The target was the biotin carboxyl carrier protein subunit of acetyl-CoA carboxylase from Bacillota.

Target sequence: MKTYKVTVNDKEYIVKLEEVDANTAVEQPETAAVSANQTSQHAAPVASGNGEVVEAPLQGAILKLFIQPGTEIKMGETVLIIEAMKLENEVVAPRDGVVQEVFVKEGQMVDAEDALYSLV

Starting minibinder sequence: SSYFAIQAEKERIIMEMVTFLALKAMQYHKAMKKEGIDDFKEAVRRAKRMFYDFVMKMQRKHGFDFAADLGLPKGPPTDSNLKNISVEELSDQ

A model of the two together, with the target as the first chain:
Amino acid sequence: MKTYKVTVNDKEYIVKLEEVDANTAVEQPETAAVSANQTSQHAAPVASGNGEVVEAPLQGAILKLFIQPGTEIKMGETVLIIEAMKLENEVVAPRDGVVQEVFVKEGQMVDAEDALYSLV
Amino acid sequence: SSYFAIQAEKERIIMEMVTFLALKAMQYHKAMKKEGIDDFKEAVRRAKRMFYDFVMKMQRKHGFDFAADLGLPKGPPTDSNLKNISVEELSDQ
């Protein structure tokens, strides 16, 4: 058993982890299509040259890339997968937007802080 | 009654997300040690990035504004804008 103090925005949590807890802390089995209920605003312009850059969270290889320039993405939507330390790590959109540029390709190795894509 | 059920569900999910952060830090640290790298701070740094993504995913899934509740940035995550998040090993227990 290991105990961790997790601090998020000045709130402290004590987390005790066991092998069983590690297996049960995974995503819920419900995969509801929540995006189907939202008002669509697909008229967002693609601005050139001033996109917000999303950086790699860790060193690894790009296993899958689900975006290209012009792809409309929603906050929390998986945009690519990085393999690191033999784990598949989903990278999700930090906000709604339109992909402006993609700086990486499938199979490419990236370091932490490398630019992955930009969005507007 | 639906108000209380919503608040309870929200708190349960927040605790699961916090647990996910600690779990990822532990998993990354273990994996790094197998490769000869014993660097818990680096494991936490990587875990914080995945925690951010998990929170955004849970926001999309459940419809709550967890980013606001947890004080997370509204733009792309960086090491500097996630500095309000930390994980410490509590020693020897």
């Amino acid at each position: 058993m290991k105990t961790y103090k997790v601090t998020v925005n000045d709130k402290e949590y004590i987390v005790k982890l066991e092998e069983v807890d590690a297996n049960t802390a995974v995503e819920q089995p419900e995969t509801a299509a929540v995006s189907a209920n939202q008002t669509s605003q697909h008229a967002a312009p693609v601005a050139s040259g001033n996109g917000e850059v999303v950086e790699a969270p860790l060193q690894g290889a790009i296993l899958k890339l689900f975006i290209q320039p012009g792809t409309e993405i929603k906050m929390g939507e998986t945009v690519l997968i990085i393999e690191a330390m033999k784990l598949e790590n989903e990278v999700v959109a930090p906000r709604d937007g339109v992909v402006q540029e993609v700086f990486v390709k499938e199979g490419q190795m990236v370091d932490a802080e490398d630019a992955l894509y930009s969005l507007v | 009654s639906s108000y209380f059920a919503i608040q309870a569900e929200k708190e349960r999910i927040i605790m699961e997300m916090v647990t996910f952060l600690a779990l990822k830090a532990m998993q990354y640290h273990k994996a790094m040690k197998k490769e000869g790298i014993d660097d818990f701070k680096e494991a936490v740094r990587r875990a914080k990035r995945m925690f951010y993504d998990f929170v955004m995913k849970m926001q999309r899934k459940h419809g709550f504004d967890f980013a606001a509740d947890l004080g997370l940035p509204k733009g792309p995550p960086t090491d500097s804008n996630l500095k309000n998040i930390s994980v410490e090993e509590l020693s020897d227990q």

All structures described here, and all effects on binding, were computed rather than measured.

## Round 1: G75V and E88I

The binder's loop residue Gly75 grazed target Pro94, while its strand residue Glu88 met target Lys5 through a backbone hydrogen bond, packing and a salt bridge. The binder bearing G75V and E88I was predicted to engage the target about as tightly as the starting design, which remained the running best. Val75 found no steady partner, and Ile88 kept only the backbone bond, suggesting that the salt bridge was dispensable.

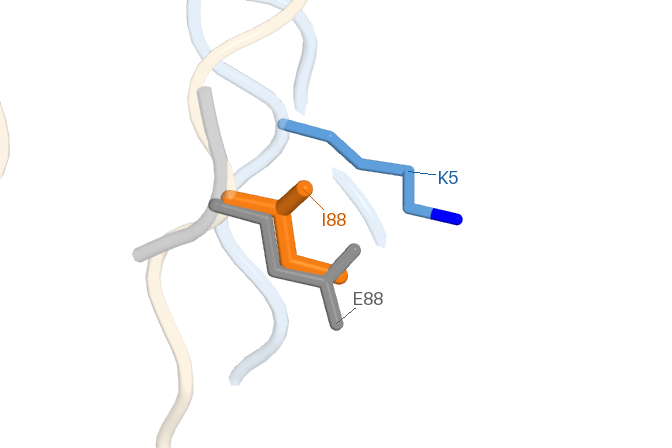
E88I beside target Lys5, with the old side chain gray, the new one orange and the target blue. The close-ups each come from a single predicted structure, whose polar contacts are dashed; a bond that most other predictions lack is treated as absent in the text.

## Round 2: E88D and L90G

E88D shortened the binder's partner for target Lys5, and L90G removed a strand side chain lying against target Thr3, Tyr4 and Lys5. The predicted outcome was essentially unchanged affinity, and neither swap was kept. Both positions lost their side-chain contacts but retained their backbone hydrogen bonds, so this stretch probably relied mainly on backbone pairing.

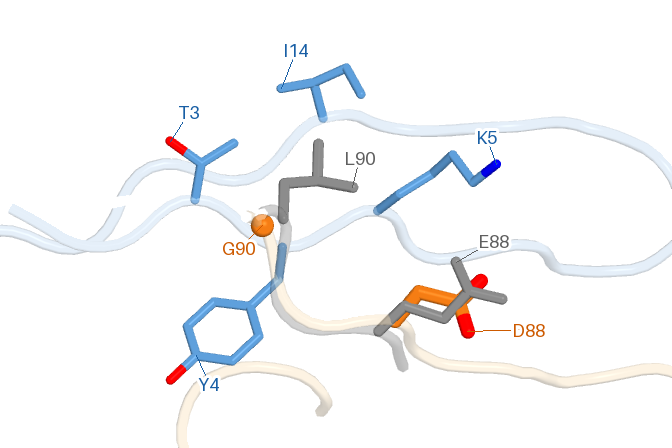
L90G and E88D with target Thr3, Tyr4, Lys5 and Ile14.

## Round 3: K74L and E88Q

K74L replaced a loop lysine that brushed target Pro94, and E88Q removed the charge facing target Lys5. With both installed, the binder was expected to be equivalent, and the running best stood. Leu74 had no lasting contact, while Gln88 exchanged the salt bridge for a hydrogen bond. New backbone bonds from binder Leu70 and Gly71 to target Asn9 brought no evident benefit.

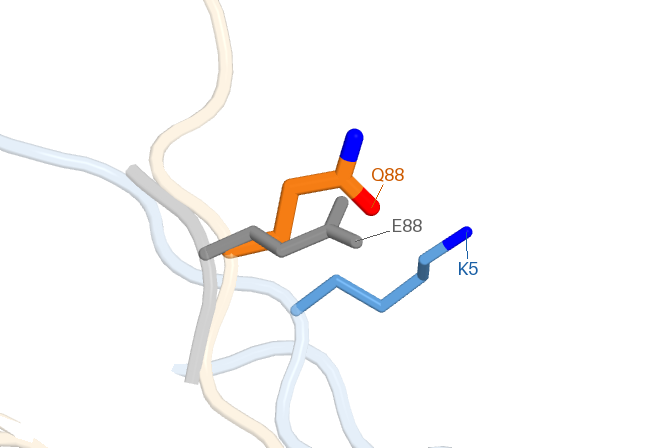
E88Q beside target Lys5.

## Round 4: K61F

Lys61, in the binder's second helix, had no steady contact with the target. K61F was classified as neutral for predicted affinity and set aside. The phenylalanine found no partner either, which probably explained the indifference. Elsewhere, binder Leu70 gained a backbone bond to target Asn9, and binder Pro76 lost its packing against target Glu52.

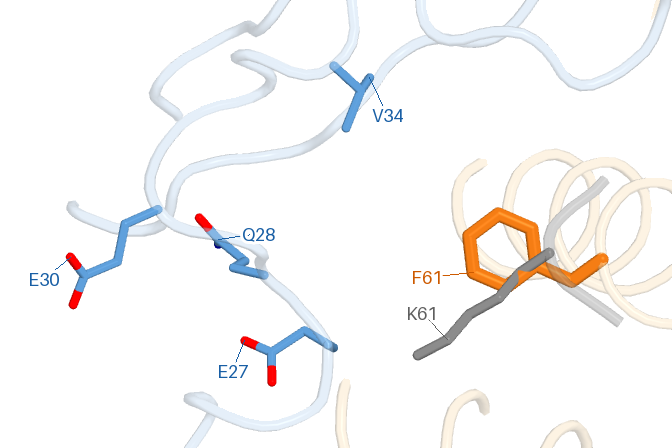
K61F with target Glu27, Gln28, Glu30 and Val34.

## Round 5: G71A and L90F

The binder's loop residue Gly71 lightly touched target Asn9, and its Leu90 rested on target Thr3, Tyr4 and Lys5. Bearing G71A and L90F, the binder was modelled to hold about as tightly as the running best, which stayed in place. Ala71 remained marginal, and Phe90 kept the backbone bond while packing against target Thr3 and Ile14. Tolerance of both glycine and phenylalanine implied little preference for size at position 90.

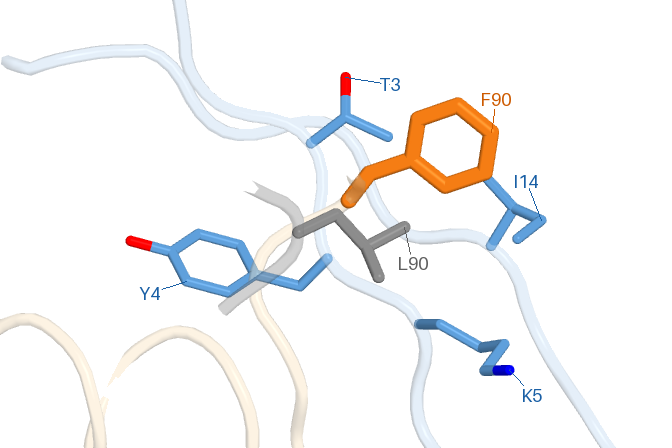
L90F with target Thr3, Tyr4, Lys5 and Ile14.

## Round 6: K34Q and E89L

K34Q altered a first-helix residue without a steady partner, and E89L replaced a strand glutamate lying against target Tyr4. The prediction was a gain of affinity, and this variant became the running best. Gln34 stayed out of contact, whereas Leu89 packed against target Lys2 and Tyr4. Backbone bonds also formed from binder Asp69 to target Lys11, and from binder Leu70 and Gly71 to target Asn9. Leucine plausibly suited the aromatic ring and the lysine's hydrocarbon stem, although neither swap was tested alone.

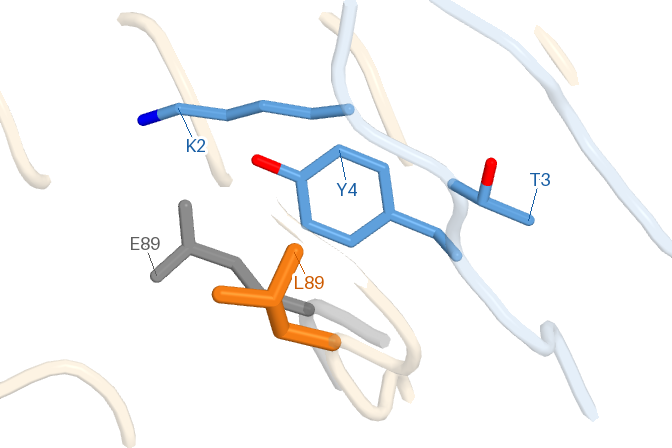
E89L with target Lys2, Thr3 and Tyr4.

## Round 7: F54D and P76I

Binder Phe54, in the second helix, made no steady target contact, and the loop residue Pro76 skimmed target Glu52 and Pro94. With F54D and P76I installed, the design was computed to be an equivalent binder and was not retained. Asp54 stayed clear of the target, while Ile76 settled against target Glu52, Val54 and Pro94. Either this packing mattered little or the loss of Phe54 offset it.

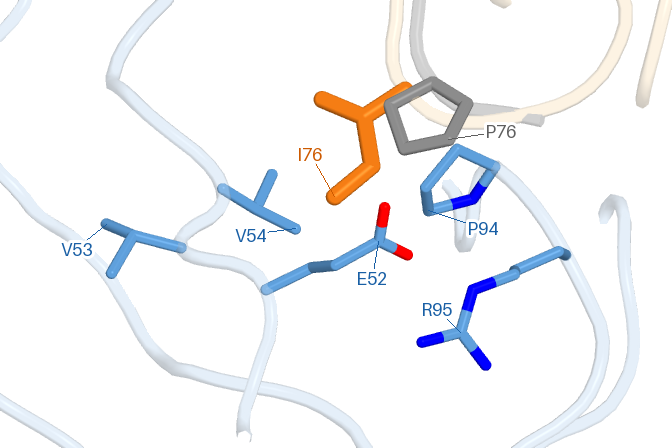
P76I with target Glu52, Val54 and Pro94.

## Round 8: Y28L and I85M

Tyr28, in the binder's first helix, lay against target Leu58 and Met85 and hydrogen-bonded to target Asn89; Ile85, in the binder's strand, touched target Val8. The mutant carrying Y28L and I85M was classed as reducing predicted affinity and was dropped. The new methionine preserved the Val8 contact, but Leu28 scarcely reached target Met85, and binder Gln27 lost contact with target Leu87. Losing tyrosine's ring and hydroxyl was the likelier cause, though the swaps were not separated.

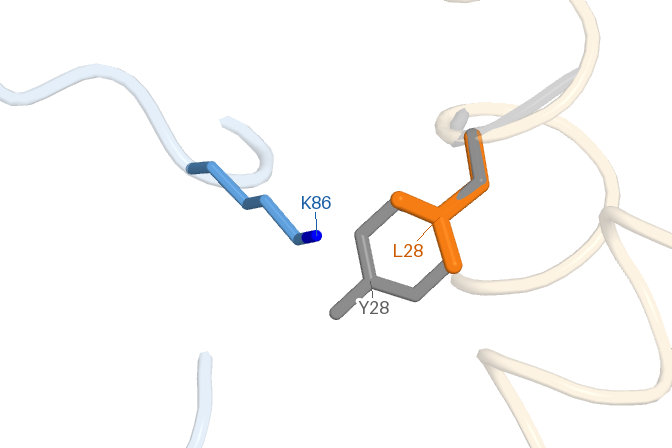
Y28L with target Lys86, the old binder overlaid on the new pose.

## Round 9: I14R and P76W

Binder Ile14, in the first helix, leaned on target Tyr13, and binder Pro76 only grazed target Glu52 and Pro94. The binder bearing I14R and P76W was predicted to engage about as tightly as the running best, and was not kept. Arg14 still touched Tyr13, now joined by binder Met15, but sat near the like charge of target Lys11. Trp76 covered target Val54 and Pro94, so added packing and repulsion may have cancelled, or both may have been minor.

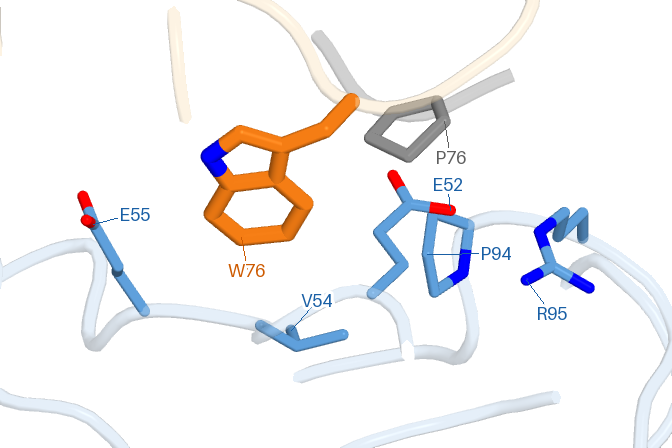
P76W with target Glu52, Val54 and Pro94.

## Round 10: D53L

D53L replaced a second-helix aspartate that rested against target Val92. The predicted outcome was a large gain of affinity, and the swap joined the running best. Leu53 nestled among target Pro57, Val91 and Val92, while binder Gln27 gained contact with target Ala22, and binder Arg46 with target Leu58 and Met85. Leucine probably matched this nonpolar patch without the cost of stripping water from a carboxylate.

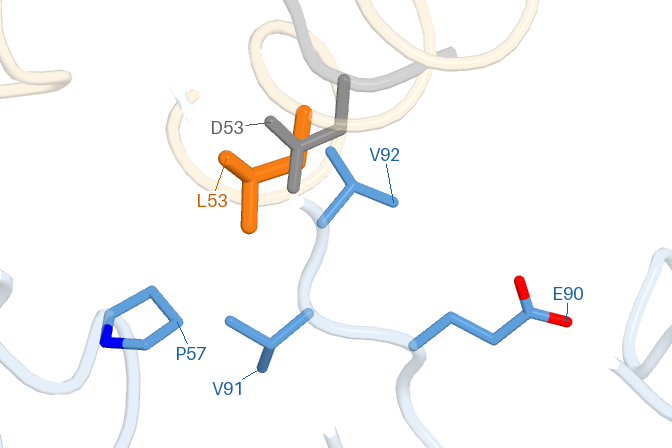
D53L with target Pro57, Glu90, Val91 and Val92.

## Round 11: L53N

L53N put a neutral amide where leucine had touched target Pro57, Val91 and Val92. With it installed, the design was expected to be a far inferior binder, so leucine stayed. Asn53 hydrogen-bonded to the backbone of target Val92 and packed against that residue alone. Binder Arg46 also lost target Met85, and binder Asn84 lost a hydrogen bond to target Asn9. Since aspartate and asparagine both trailed leucine, the site apparently required nonpolar surface, beyond mere absence of charge.

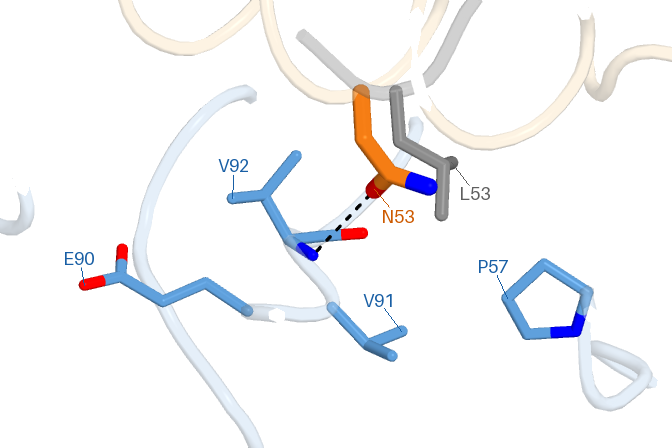
L53N with target Pro57, Glu90, Val91 and Val92.

## Round 12: R45P

In the running best, Arg45 of the second helix had no steady target partner. R45P was computed to be strongly affinity-reducing and was rejected. Pro45 had no partner either, but binder Gln27 lost its packing and hydrogen bond with target Ala22. Contacts at position 45 did not explain the result; proline, lacking a backbone amide hydrogen, probably disturbed the helix.

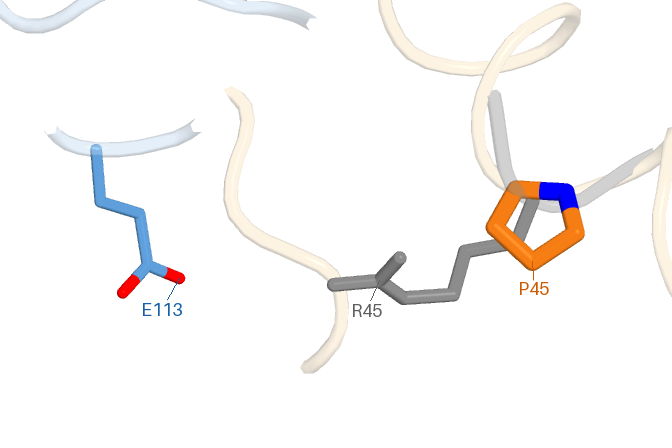
R45P with target Glu113.

## Round 13: S86D and D92T

Along the binder's strand, Ser86 paired with the backbone of target Thr7, and Asp92 touched target Lys2. Bearing S86D and D92T, the binder was modelled to hold about as tightly as before, and neither swap was adopted. Both contacts survived, although binder Asn84 lost a hydrogen bond to target Asn9. Backbone pairing again seemed tolerant of side-chain changes.

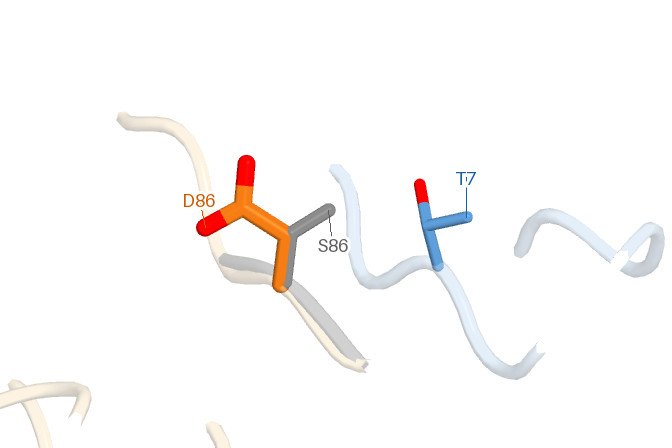
S86D beside target Thr7.

## Round 14: R60Y

R60Y replaced a second-helix arginine lying along target Gly76 and Glu77. A loss of affinity was predicted, and arginine was retained. Tyr60 packed against target Lys74, Met75 and Gly76 but no longer reached Glu77. A flexible, positive side chain may have better suited that acidic neighbour, although no salt bridge had been seen.

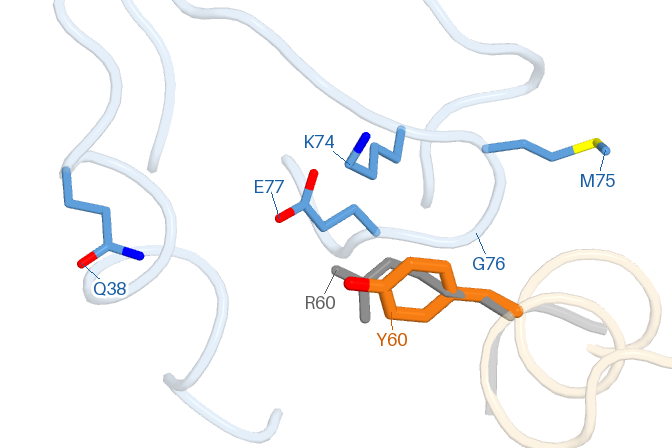
R60Y with target Lys74, Met75, Gly76 and Glu77.

## Round 15: A31L and Q93M

Binder Ala31, in the first helix, sat against target Met85, and the binder's terminal Gln93 paired with the backbone of target Met1. With A31L and Q93M installed, the design was predicted to be a much poorer binder and was discarded. Met93 kept the backbone bond, and Leu31 reached target Met85 and Leu87. Binder Arg46 lost target Met85, though binder Tyr28 gained target Leu58, and binder Arg45 and Arg49 gained contacts with target Glu113. The added contacts left the loss unexplained; crowding by Leu31 was one possibility.

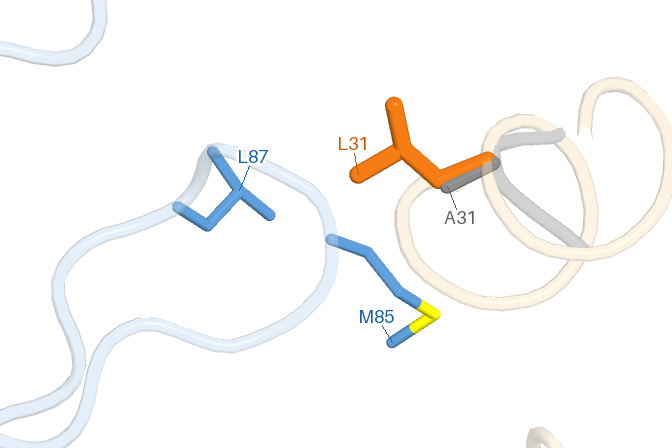
A31L with target Met85 and Leu87.

## Round 16: R46L and A67L

Arg46, in the binder's second helix, lay across target Leu58 and Met85, while Ala67, in its third, had no steady target contact. The mutant with R46L and A67L was classified as enhancing predicted affinity and became the running best. Leu46 kept the same partners, and Leu67 stayed off the target. Binder Met56 gained contact with target Pro94, and binder Leu72 with target Val8. Removing a charge from a nonpolar patch plausibly helped, but a contribution from A67L could not be excluded.

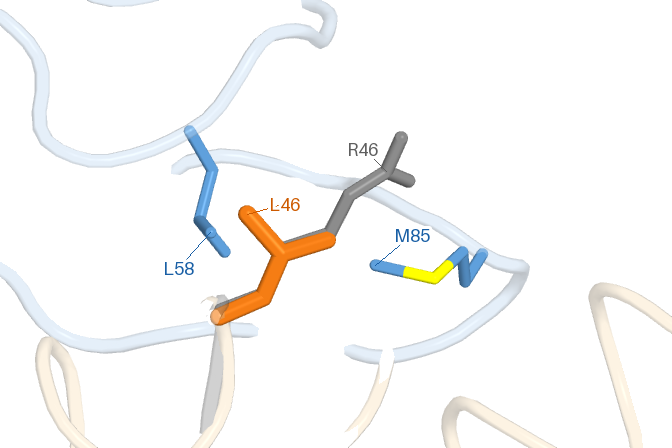
R46L with target Leu58 and Met85.

## Round 17: L23K and R60K

Leu23, in the binder's first helix, touched target Leu17, Asp21, Ala22 and Val26, and binder Arg60 lay along target Gly76 and Glu77. The binder bearing L23K and R60K was expected to engage far less tightly than the running best, which stood. Lys60 preserved arginine's contacts, but Lys23 kept only Leu17 and Ala22, and binder Lys30 lost its hydrogen bond to target Asn23. A charge in the largely nonpolar site at position 23 was the likelier cause, though it was not isolated.

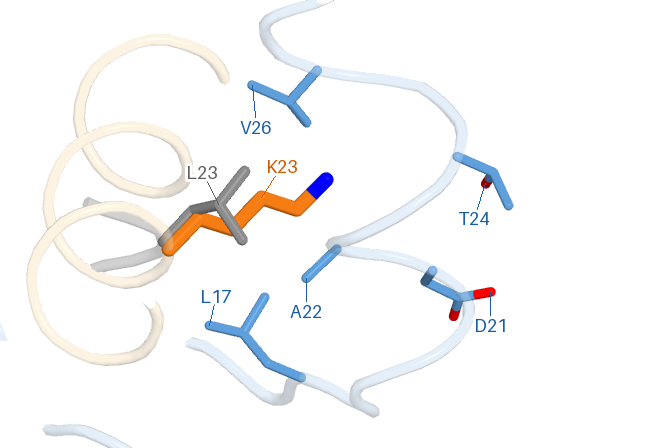
L23K with target Leu17, Asp21, Ala22 and Val26.

## The design and its interface

The best design overall carried K34Q, R46L, D53L, A67L and E89L, and was predicted to bind far better than the start.

Final sequence: SSYFAIQAEKERIIMEMVTFLALKAMQYHKAMKQEGIDDFKEAVRLAKRMFYLFVMKMQRKHGFDFLADLGLPKGPPTDSNLKNISVELLSDQ

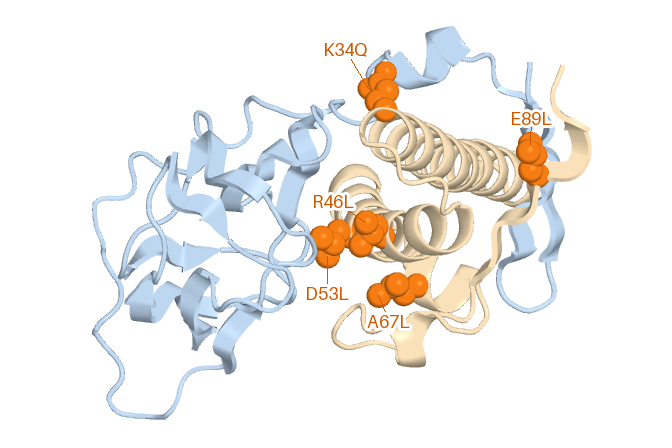
The final complex, with the target pale blue, the binder pale orange and side chains differing from the start as orange spheres.

The predictions favored nonpolar helical faces combined with a strand paired to the target's backbone. The clearest preference was for leucine at binder position 53, against target Pro57, Val91 and Val92. Paired swaps also supported leucine at position 46, against target Leu58 and Met85, and at position 89, against target Lys2 and Tyr4. Strand positions 86, 88 and 90 tolerated the side chains tried while their backbone bonds persisted.

The predictions also favored keeping binder Arg60 over tyrosine and, less certainly, a nonpolar Leu23, an aromatic, hydrogen-bonding Tyr28 and a small Ala31. They gave no evident reward for extra loop packing at position 76, and argued most clearly against a polar residue at position 53 or a proline within the helix at position 45.